# Minibinder designs against a Legionellales serine aminopeptidase S33 domain-containing protein

The target is a serine aminopeptidase S33 domain-containing protein from Legionellales.

Target sequence: MQIIEQLAIPGEHPLSLQGIIGKLEAVLTVPDQNNTEFFAFLGHPHSLQGGTMNNKVVTTLARVFKELGIPSLRFNFRGVGQSEGSYDAGQGESEDMLVLARELQEEQPEKKLIFAGFSFGSYVAYRAAAQAHAHLLITIAPPIHHYNYHEFNPAPFPWVVVQGDDDEVVPPALVFDFAAQLHPEVPVIRFASTSHFFHGKLIELKTKLIEYITSQVVL

Starting binder sequence: MSLEGIAYEHFKEFIKGKEIKDIIDAFEYAKEWFEKYGEKYKNDERFKDIDIDDLALFVFLKYWYEQ

Modelled complex:
Amino acid sequence: MQIIEQLAIPGEHPLSLQGIIGKLEAVLTVPDQNNTEFFAFLGHPHSLQGGTMNNKVVTTLARVFKELGIPSLRFNFRGVGQSEGSYDAGQGESEDMLVLARELQEEQPEKKLIFAGFSFGSYVAYRAAAQAHAHLLITIAPPIHHYNYHEFNPAPFPWVVVQGDDDEVVPPALVFDFAAQLHPEVPVIRFASTSHFFHGKLIELKTKLIEYITSQVVL
Amino acid sequence: MSLEGIAYEHFKEFIKGKEIKDIIDAFEYAKEWFEKYGEKYKNDERFKDIDIDDLALFVFLKYWYEQ
């Protein structure tokens, strides 16, 4: 597996990985101080309107994990950039993430998997996490009124939601109600005066995620 | 009004009078809007802290959710 070959080498590694229906364009980020116990998969925003693995929220997630000593993989979903196939509304995209996660864990059964995503990518990450027995799920600005985050039972656990208070795409009150109704209740990291895309807030996003993960999640 | 809100109002004017029947129509008009105006927003100093791809995604998603 190409991912395993690169895990000993710090840096960003462009990869061409095998998905279910074709090749996937990807970047593996390996931290200087690699915590080999964990590995993170990162999902990007909506494919049809220019969402890619290079979206700034997604690359901020990569920096979060890099600073935590956790290698991470971001990849262009099927039909994006050089990735083969076509948009599949979260189903095929999550199956591609899951097959990559399963292949990694077959080679390294001790790996604890983290799934994270932004917007549409949080739904992809949710579906993969629910089927891969994730150690942690992070969903940033999840469109819970548009996609089914109840599809799998039991829900992924532990799970944390990140939400801006001024989000005009995903209504914050609906996200807060959704998180509060789950059992166990899912914590929400709230961002004051913050829109859907976290513009002007990316450093704060990184800082708060690192603080949450180091203080609340056993790593 | 948010900066994304300014762009969204511009998109709504752009599609005024156009027939939009489904998500594919909405996507195609958002793509056309982005192709025509994306560089103007990319070069606008007010929008310097906004990734232009996020702006395009914003107008598409907000429009679609309002249908």
């Amino acid at each position: 597996m190409q991912i395993i070959e690169q895990l000993a080498i710090p840096g960003e590694h462009p990869l061409s990985l095998q998905g279910i229906i074709g090749k996937l364009e990807a970047v593996l980020t390996v931290p200087d101080q690699n915590n080999t116990e964990f590995f993170a998969f990162l999902g990007h925003p909506h494919s049809l309107q220019g969402g890619t693995m290079n979206n700034k929220v997604v690359t901020t997630l990569a920096r979060v994990f890099k600073e935590l000593g956790i290698p991470s993989l971001r990849f262009n979903f099927r039909g994006v950039g050089q990735s083969e196939g076509s948009y599949d509304a979260g189903q095929g995209e999550s199956e591609d993430m899951l097959v990559l996660a399963r292949e990694l864990q077959e080679e390294q059964p001790e790996k604890k998997l983290i799934f994270a995503g932004f917007s549409f990518g949080s739904y992809v990450a949710y579906r993969a996490a629910a089927q891969a027995h994730a150690h942690l799920l992070i969903t940033i600005a999840p469109p819970i009124h548009h996609y089914n985050y109840h599809e799998f039972n039991p829900a992924p656990f532990p799970w944390v939601v990140v939400q801006g208070d001024d989000d005009e795409v995903v209504p914050p009150a609906l996200v807060f109600d959704f998180a509060a109704q789950l059992h166990p209740e899912v914590p929400v990291i709230r961002f004051a005066s913050t829109s859907h895309f976290f513009h002007g807030k990316l450093i704060e996003l990184k800082t708060k995620l690192i603080e949450y993960i180091t203080s609340q999640v056993v790593l | 009004m948010s900066l994304e809100g300014i762009a969204y109002e511009h998109f709504k004017e752009f599609i005024k009078g156009k027939e939009i029947k489904d998500i594919i129509d909405a996507f195609e008009y958002a793509k056309e809007w982005f192709e025509k105006y994306g560089e103007k927003y990319k070069n606008d100093e007010r929008f310097k802290d906004i990734d232009i791809d996020d702006l395009a995604l914003f107008v598409f998603l907000k429009y679609w959710y309002e249908q």

Every structure and every effect on binding described here is a computed prediction, not a measurement.

## Design 1: D49I + D53Q + D54W

With D49I + D53Q + D54W, predicted affinity is much lower than for the starting design, and no reliable pose emerges. In the starting binder, D49 and D53 only graze the target, while D54 on helix 3 hydrogen-bonds to target N55 and rests against F197. Tryptophan may be too bulky there, but the three mutations cannot be separated.

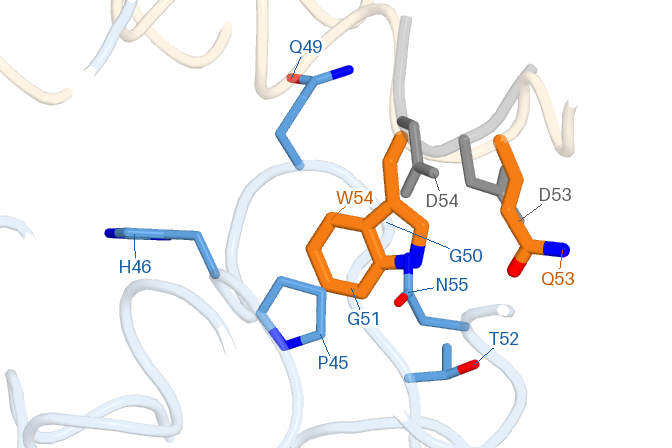
D54W and D53Q laid onto the starting pose near target Q49 and N55, with old side chains gray, new ones orange and target residues blue. Only one of the repeated predictions is pictured each time, with dashes for its possible hydrogen bonds; a bond that most other predictions lack is treated as absent in the text.

## Design 2: K31F + A56T + L57H

K31F + A56T + L57H comes out far behind in the prediction, with no dependable placement. Binder K31 skims target Q49 and A56 packs against it, while L57 nestles among target P45, H46, Q49 and F197. A polar histidine plausibly suits that partly hydrophobic site poorly, though the other mutations may contribute.

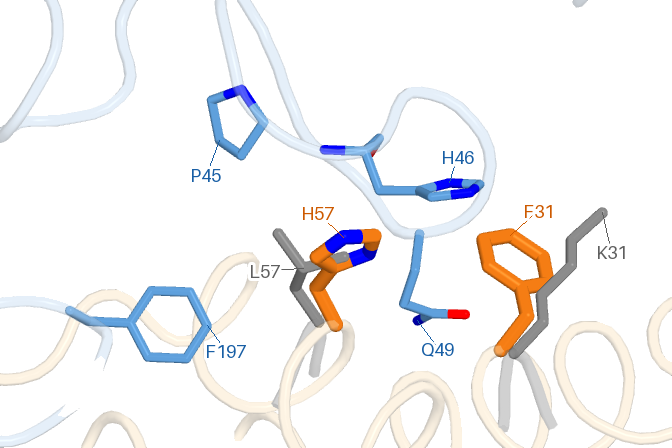
L57H and K31F superimposed on the earlier pose, with target P45, H46, Q49 and F197.

## Design 3: E4L + K31I + D53N

E4L + K31I + D53N underperforms in silico, and its pose is uncertain. Binder K31 and D53 have only marginal contact with target Q49. The clearest loss is the hydrogen bond from E4, on helix 1, to target H199, which leucine's side chain cannot make.

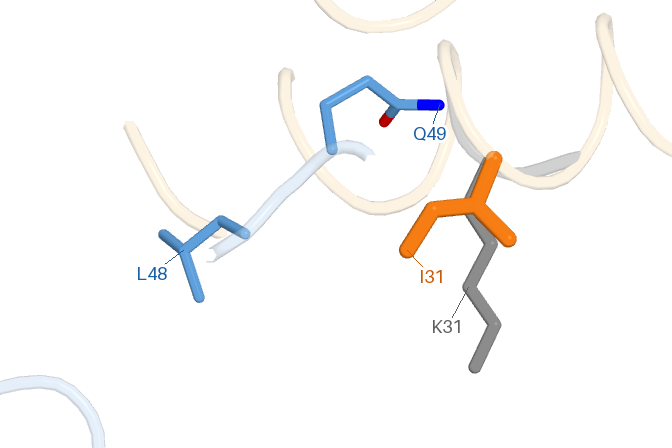
K31I placed on the earlier pose beside target L48 and Q49.

## Design 4: I23M

I23M is predicted to be tolerated, scoring about level with the starting design. The isoleucine on helix 2 has no stable target contact, whereas the longer methionine reaches target L48 and Y87. The added packing brings no clear benefit, and the mutation is not kept.

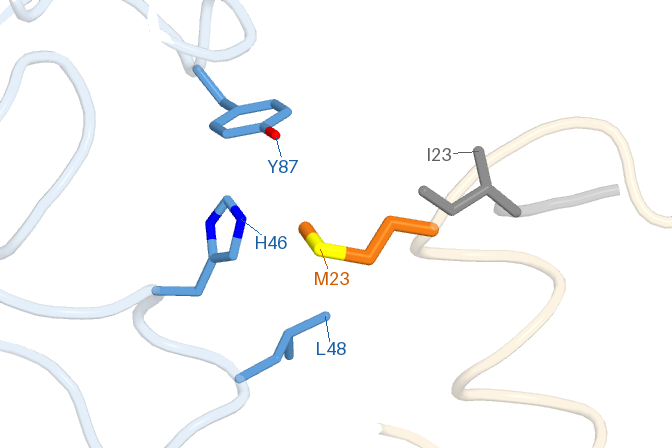
I23M with target H46, L48 and Y87.

## Design 5: D51N + K62R + Y65W

D51N + K62R + Y65W is predicted to be highly damaging and yields no trustworthy pose. Binder D51 and K62 lie at the fringe of target K56 and E168, respectively, while Y65 packs against target P143, H145, H146 and V169. A larger ring might not fit there, and D51N also removes a negative charge near a lysine.

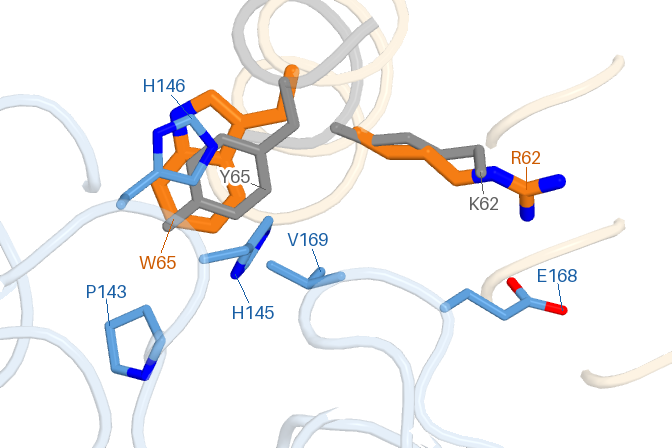
Y65W and K62R near target P143, H145, H146, E168 and V169.

## Design 6: F34Q + D53Y + L57M

Predicted affinity is essentially unchanged by F34Q + D53Y + L57M, so the starting sequence remains the working design. Binder M57 keeps leucine's contacts with target P45, H46, Q49 and F197, suggesting that another flexible hydrophobic side chain can serve. Y53 still only brushes target Q49, and Q34 loses phenylalanine's faint contact with it.

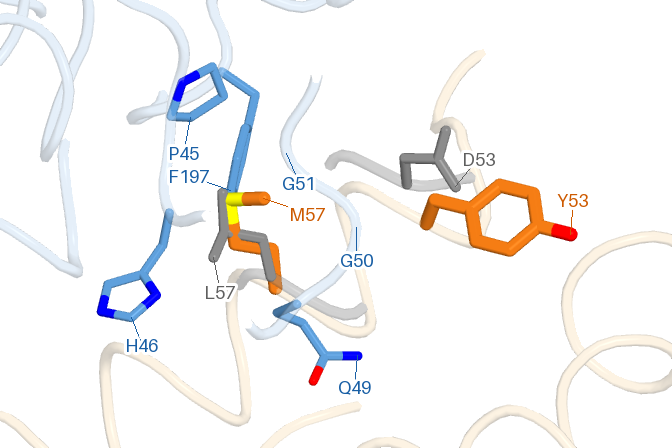
L57M and D53Y with target P45, H46, Q49 and F197.

## Design 7: D54T

D54T comes out ahead in the prediction and becomes the working design. Threonine gives up aspartate's hydrogen bond to target N55 and its packing on F197, forming no lasting contact itself. Nearby, binder F60 trades target Q49 for L48, L61 trades H46 for Q49 and F197, and Y65 stops packing on H145. A small neutral residue may let helix 3 settle more favorably, but the contacts do not establish the cause.

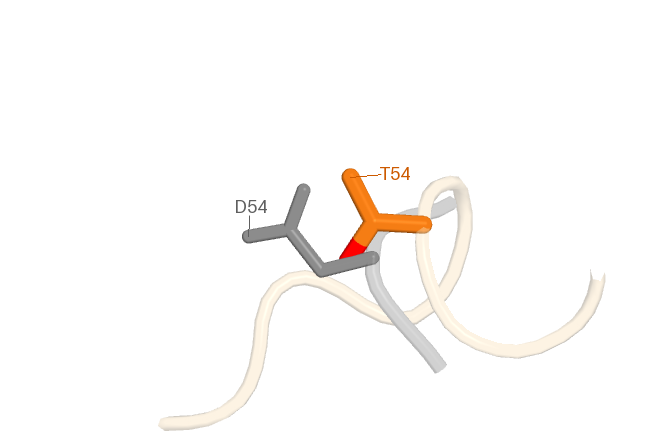
D54T, with the old binder laid onto the new pose and no target residue close enough to draw.

## Design 8: F27K + Y65K + Q67N

F27K + Y65K + Q67N falls far behind the working design in the prediction, leaving the pose unresolved. Binder F27 packs on target L48, Y65 on P143, H146, Y147 and V169, and Q67 hardly meets H146. Replacing both aromatic rings with charged lysines probably sacrifices useful nonpolar packing.

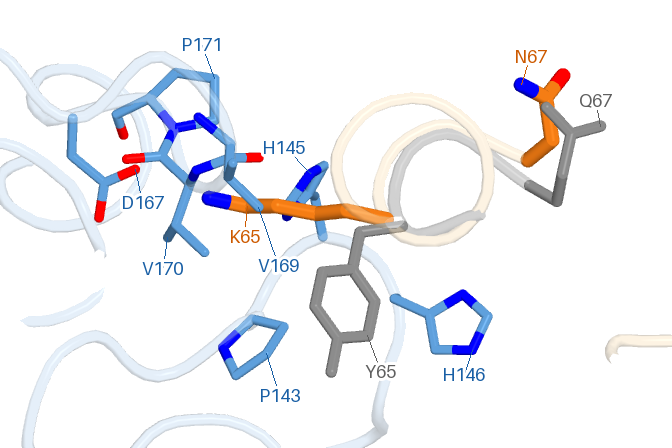
Y65K and Q67N overlaid on the earlier pose near target P143, H145, H146 and V169.

## Design 9: Q67R

Q67R lowers predicted affinity. The binder's terminal glutamine just grazes target H146, and arginine finds no steady partner. The pose shifts: binder F58 gains target F197 and Y65 gains H145, but I23 loses L48, and both L57 and L61 lose Q49. Why so peripheral a mutation moves the binder is unclear.

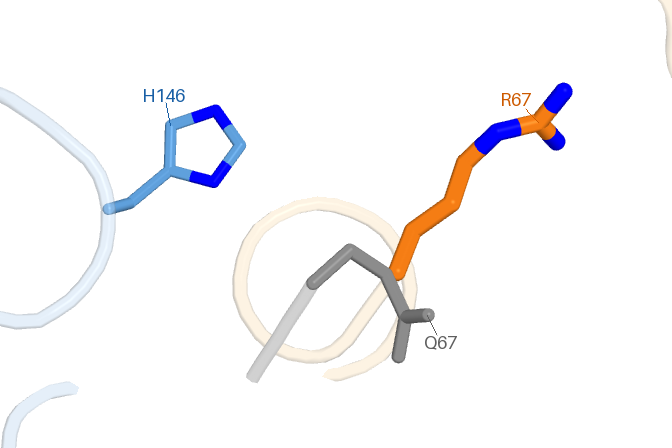
Q67R beside target H146.

## Design 10: L61H

L61H alone is predicted to be severely damaging, with no convincing pose. The leucine on helix 3 packs against target Q49, V169 and F197. A flat, polar imidazole is probably a poor match for the valine and phenylalanine.

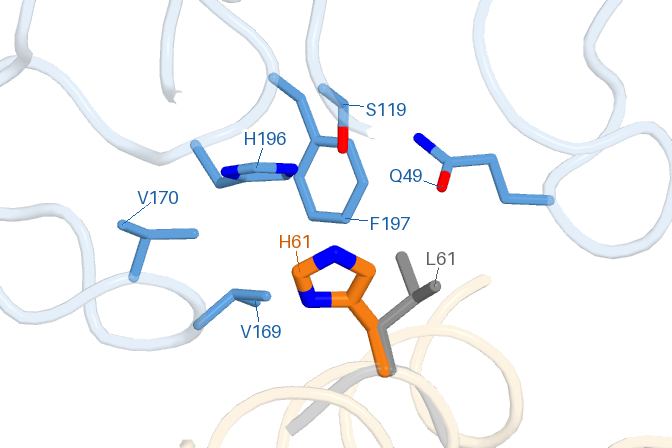
L61H set on the earlier pose among target Q49, V169, H196 and F197.

## Design 11: L61M

L61M also underperforms in silico, though less severely. Methionine keeps target F197 and reaches H196, but lets go of Q49 and V169. Binder L57 loses target Q49 as well, and the backbone hydrogen bond between binder Y65 and target H145 disappears. Leucine's branched shape seems to matter along with its hydrophobicity.

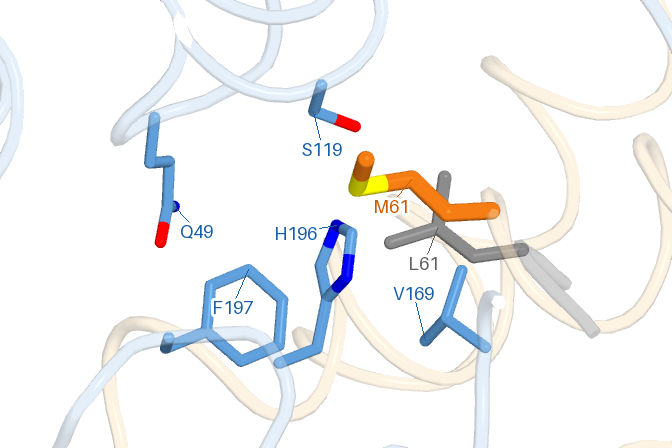
L61M with target Q49, V169, H196 and F197.

## Design 12: E4L + I23P + Q67M

Predicted affinity is far lower with E4L + I23P + Q67M. Binder L4 packs on target E168, removing a like-charge pairing, and M67 makes no stable contact. Binder I23, which packs on target H46 and L48 in the working design, becomes a proline that scarcely reaches Y87. That lost packing, or strain from proline in helix 2, could outweigh any electrostatic relief.

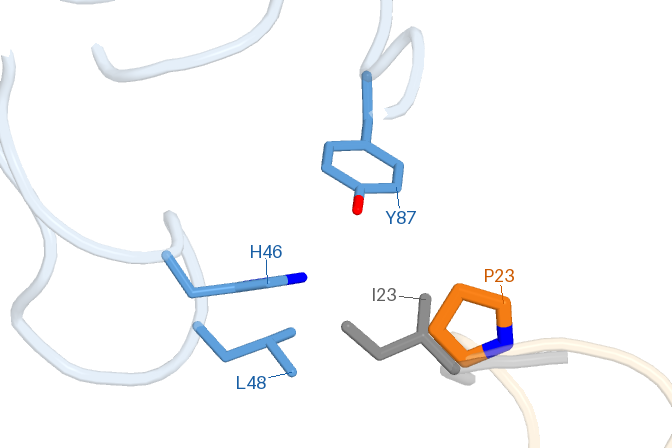
I23P near target H46, L48 and Y87.

## Design 13: F58Y

F58Y comes out far behind in the prediction. The phenylalanine on helix 3 packs on target E168 and V169, while tyrosine keeps V169 and hydrogen-bonds to E168. Other contacts rearrange, with binder I23 losing target L48 and L57 losing Q49. The hydroxyl may cost more to accommodate than its hydrogen bond repays.

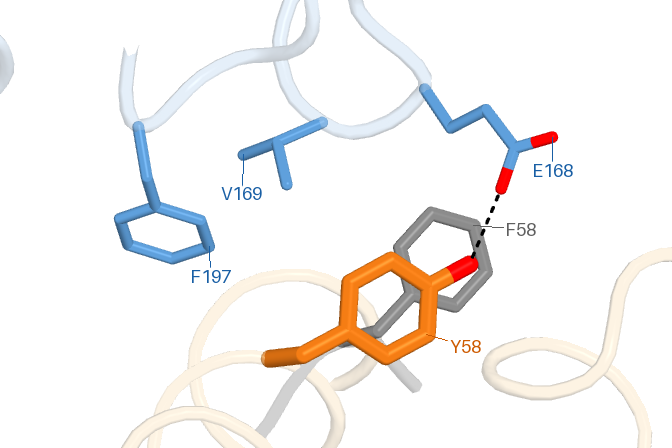
F58Y with target E168, V169 and F197.

## Design 14: I23M + I24D + F27I

I23M + I24D + F27I outperforms the working design by a wide margin in silico and replaces it, retaining D54T. On helix 2, M23 packs on target H46 and Y87 where isoleucine met H46 and L48. Position 24 makes no steady contact before or after, and I27 only skims target H46 and L48, where phenylalanine packed on L48.

The pose shifts, letting binder E4 hydrogen-bond to target S195 and H199 and K31 pack on L48, while L57 loses Q49 and L61 loses Q49 and F197. A smaller residue at 27 may permit this reseating, but no mutation can be credited individually. I23M alone was neutral in the starting background.

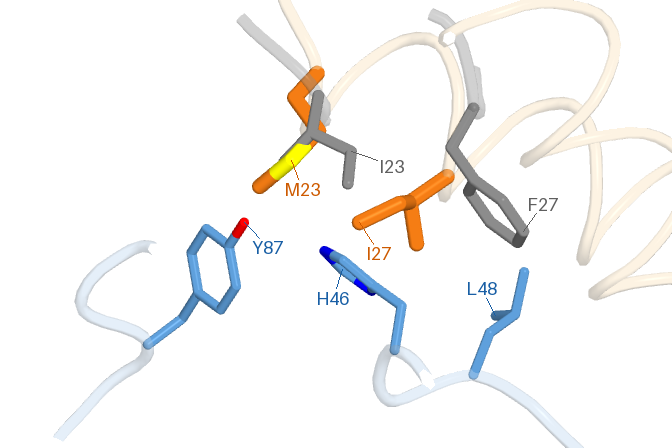
I23M and F27I beside target H46, L48 and Y87.

## Design 15: I27Y + K31R + A56K

I27Y + K31R + A56K is predicted to be very damaging. Binder Y27 packs on target L48, but R31 and K56 both lose their predecessors' contact with that leucine. The pose moves, and binder E4 no longer bonds to target S195 and H199. Larger side chains around L48 may push the binder out of its improved position.

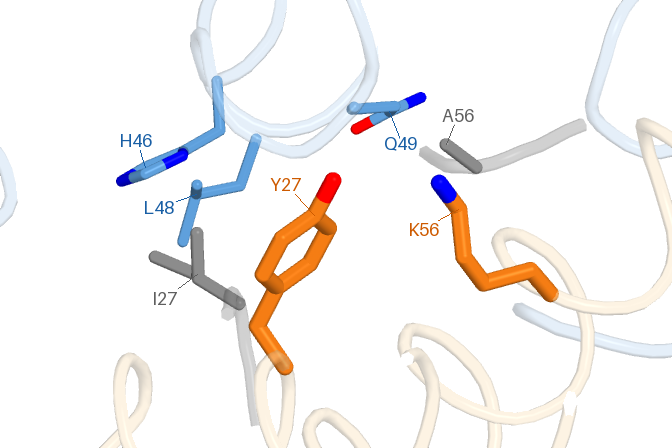
I27Y and A56K near target H46, L48 and Q49.

## Design 16: F58L

F58L sharply lowers predicted affinity, and no credible pose remains. In the working design, binder F58 spans target E168, V169 and F197, a surface that leucine is probably too small to cover. Together with F58Y, this suggests a need for an aromatic ring without a polar tip.

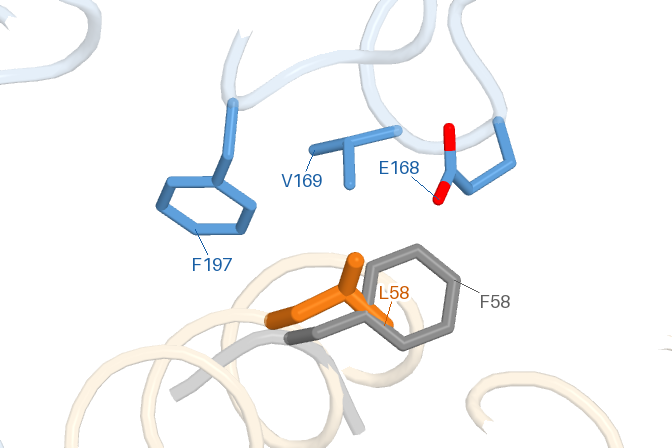
F58L mapped onto the earlier pose with target E168, V169 and F197.

## Design 17: E4A + T54D + F60M

E4A + T54D + F60M underperforms badly in silico. Binder A4 cannot keep the hydrogen bonds to target S195 and H199. D54 regains its bond to target N55 and, like T54 in this background, packs on F197, while M60 preserves packing on H46 and L48. Binder D51 also loses its salt bridge to target K56. The lost polar contacts and the reversal of D54T are both plausible causes.

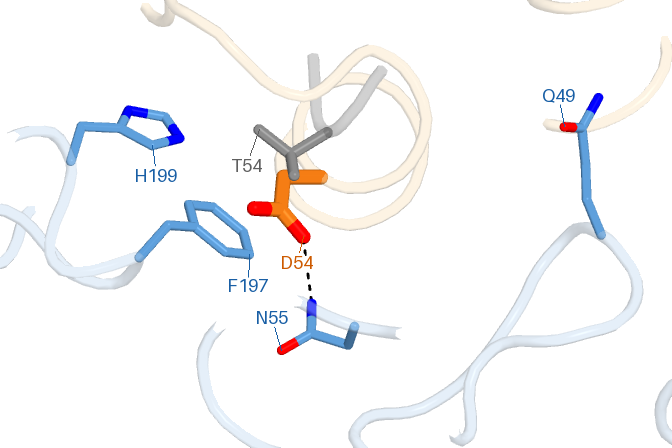
T54D with target Q49, N55, F197 and H199.

## What the predictions favor

The best overall is design 14, carrying I23M + I24D + F27I + D54T. Its modelled interface is confident, and its predicted affinity is far higher than that of the starting design.

Final binder sequence: MSLEGIAYEHFKEFIKGKEIKDMDDAIEYAKEWFEKYGEKYKNDERFKDIDIDTLALFVFLKYWYEQ

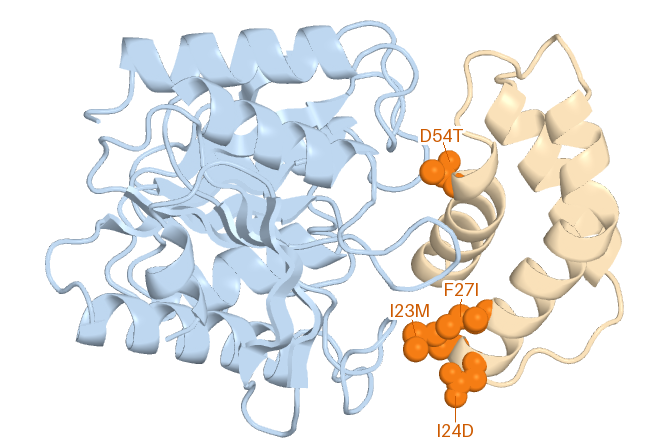
The final complex, with the target pale blue, the binder pale orange and side chains that differ from the start as orange spheres.

The predictions favor a hydrophobic face on binder helix 3 laid across the target's loops. The firmest preferences are phenylalanine at 58, against target E168, V169 and F197, and leucine at 61, against V169. Binder 57 takes leucine, or apparently methionine, against target P45, H46, L48 and F197. F60 covers target H46 and L48, and Y65 covers P143, H145, H146 and V169, though both were only mutated in combination.

Around this core, the models favor threonine over aspartate at binder 54, and the helix 2 set of M23, D24 and I27, with M23 reaching target H46 and Y87. Polar contacts line the rim: binder E4 with target S195 and H199, D51 with target K56, and S2 and K62 with target E168.

The individual mutations to avoid are F58Y, F58L, L61H, L61M and Q67R. Combined mutations also argue, less directly, against histidine at 57, proline at 23, replacing E4 or Y65, and crowding target L48 with larger side chains. An added contact or hydrogen bond does not by itself raise predicted affinity against this target.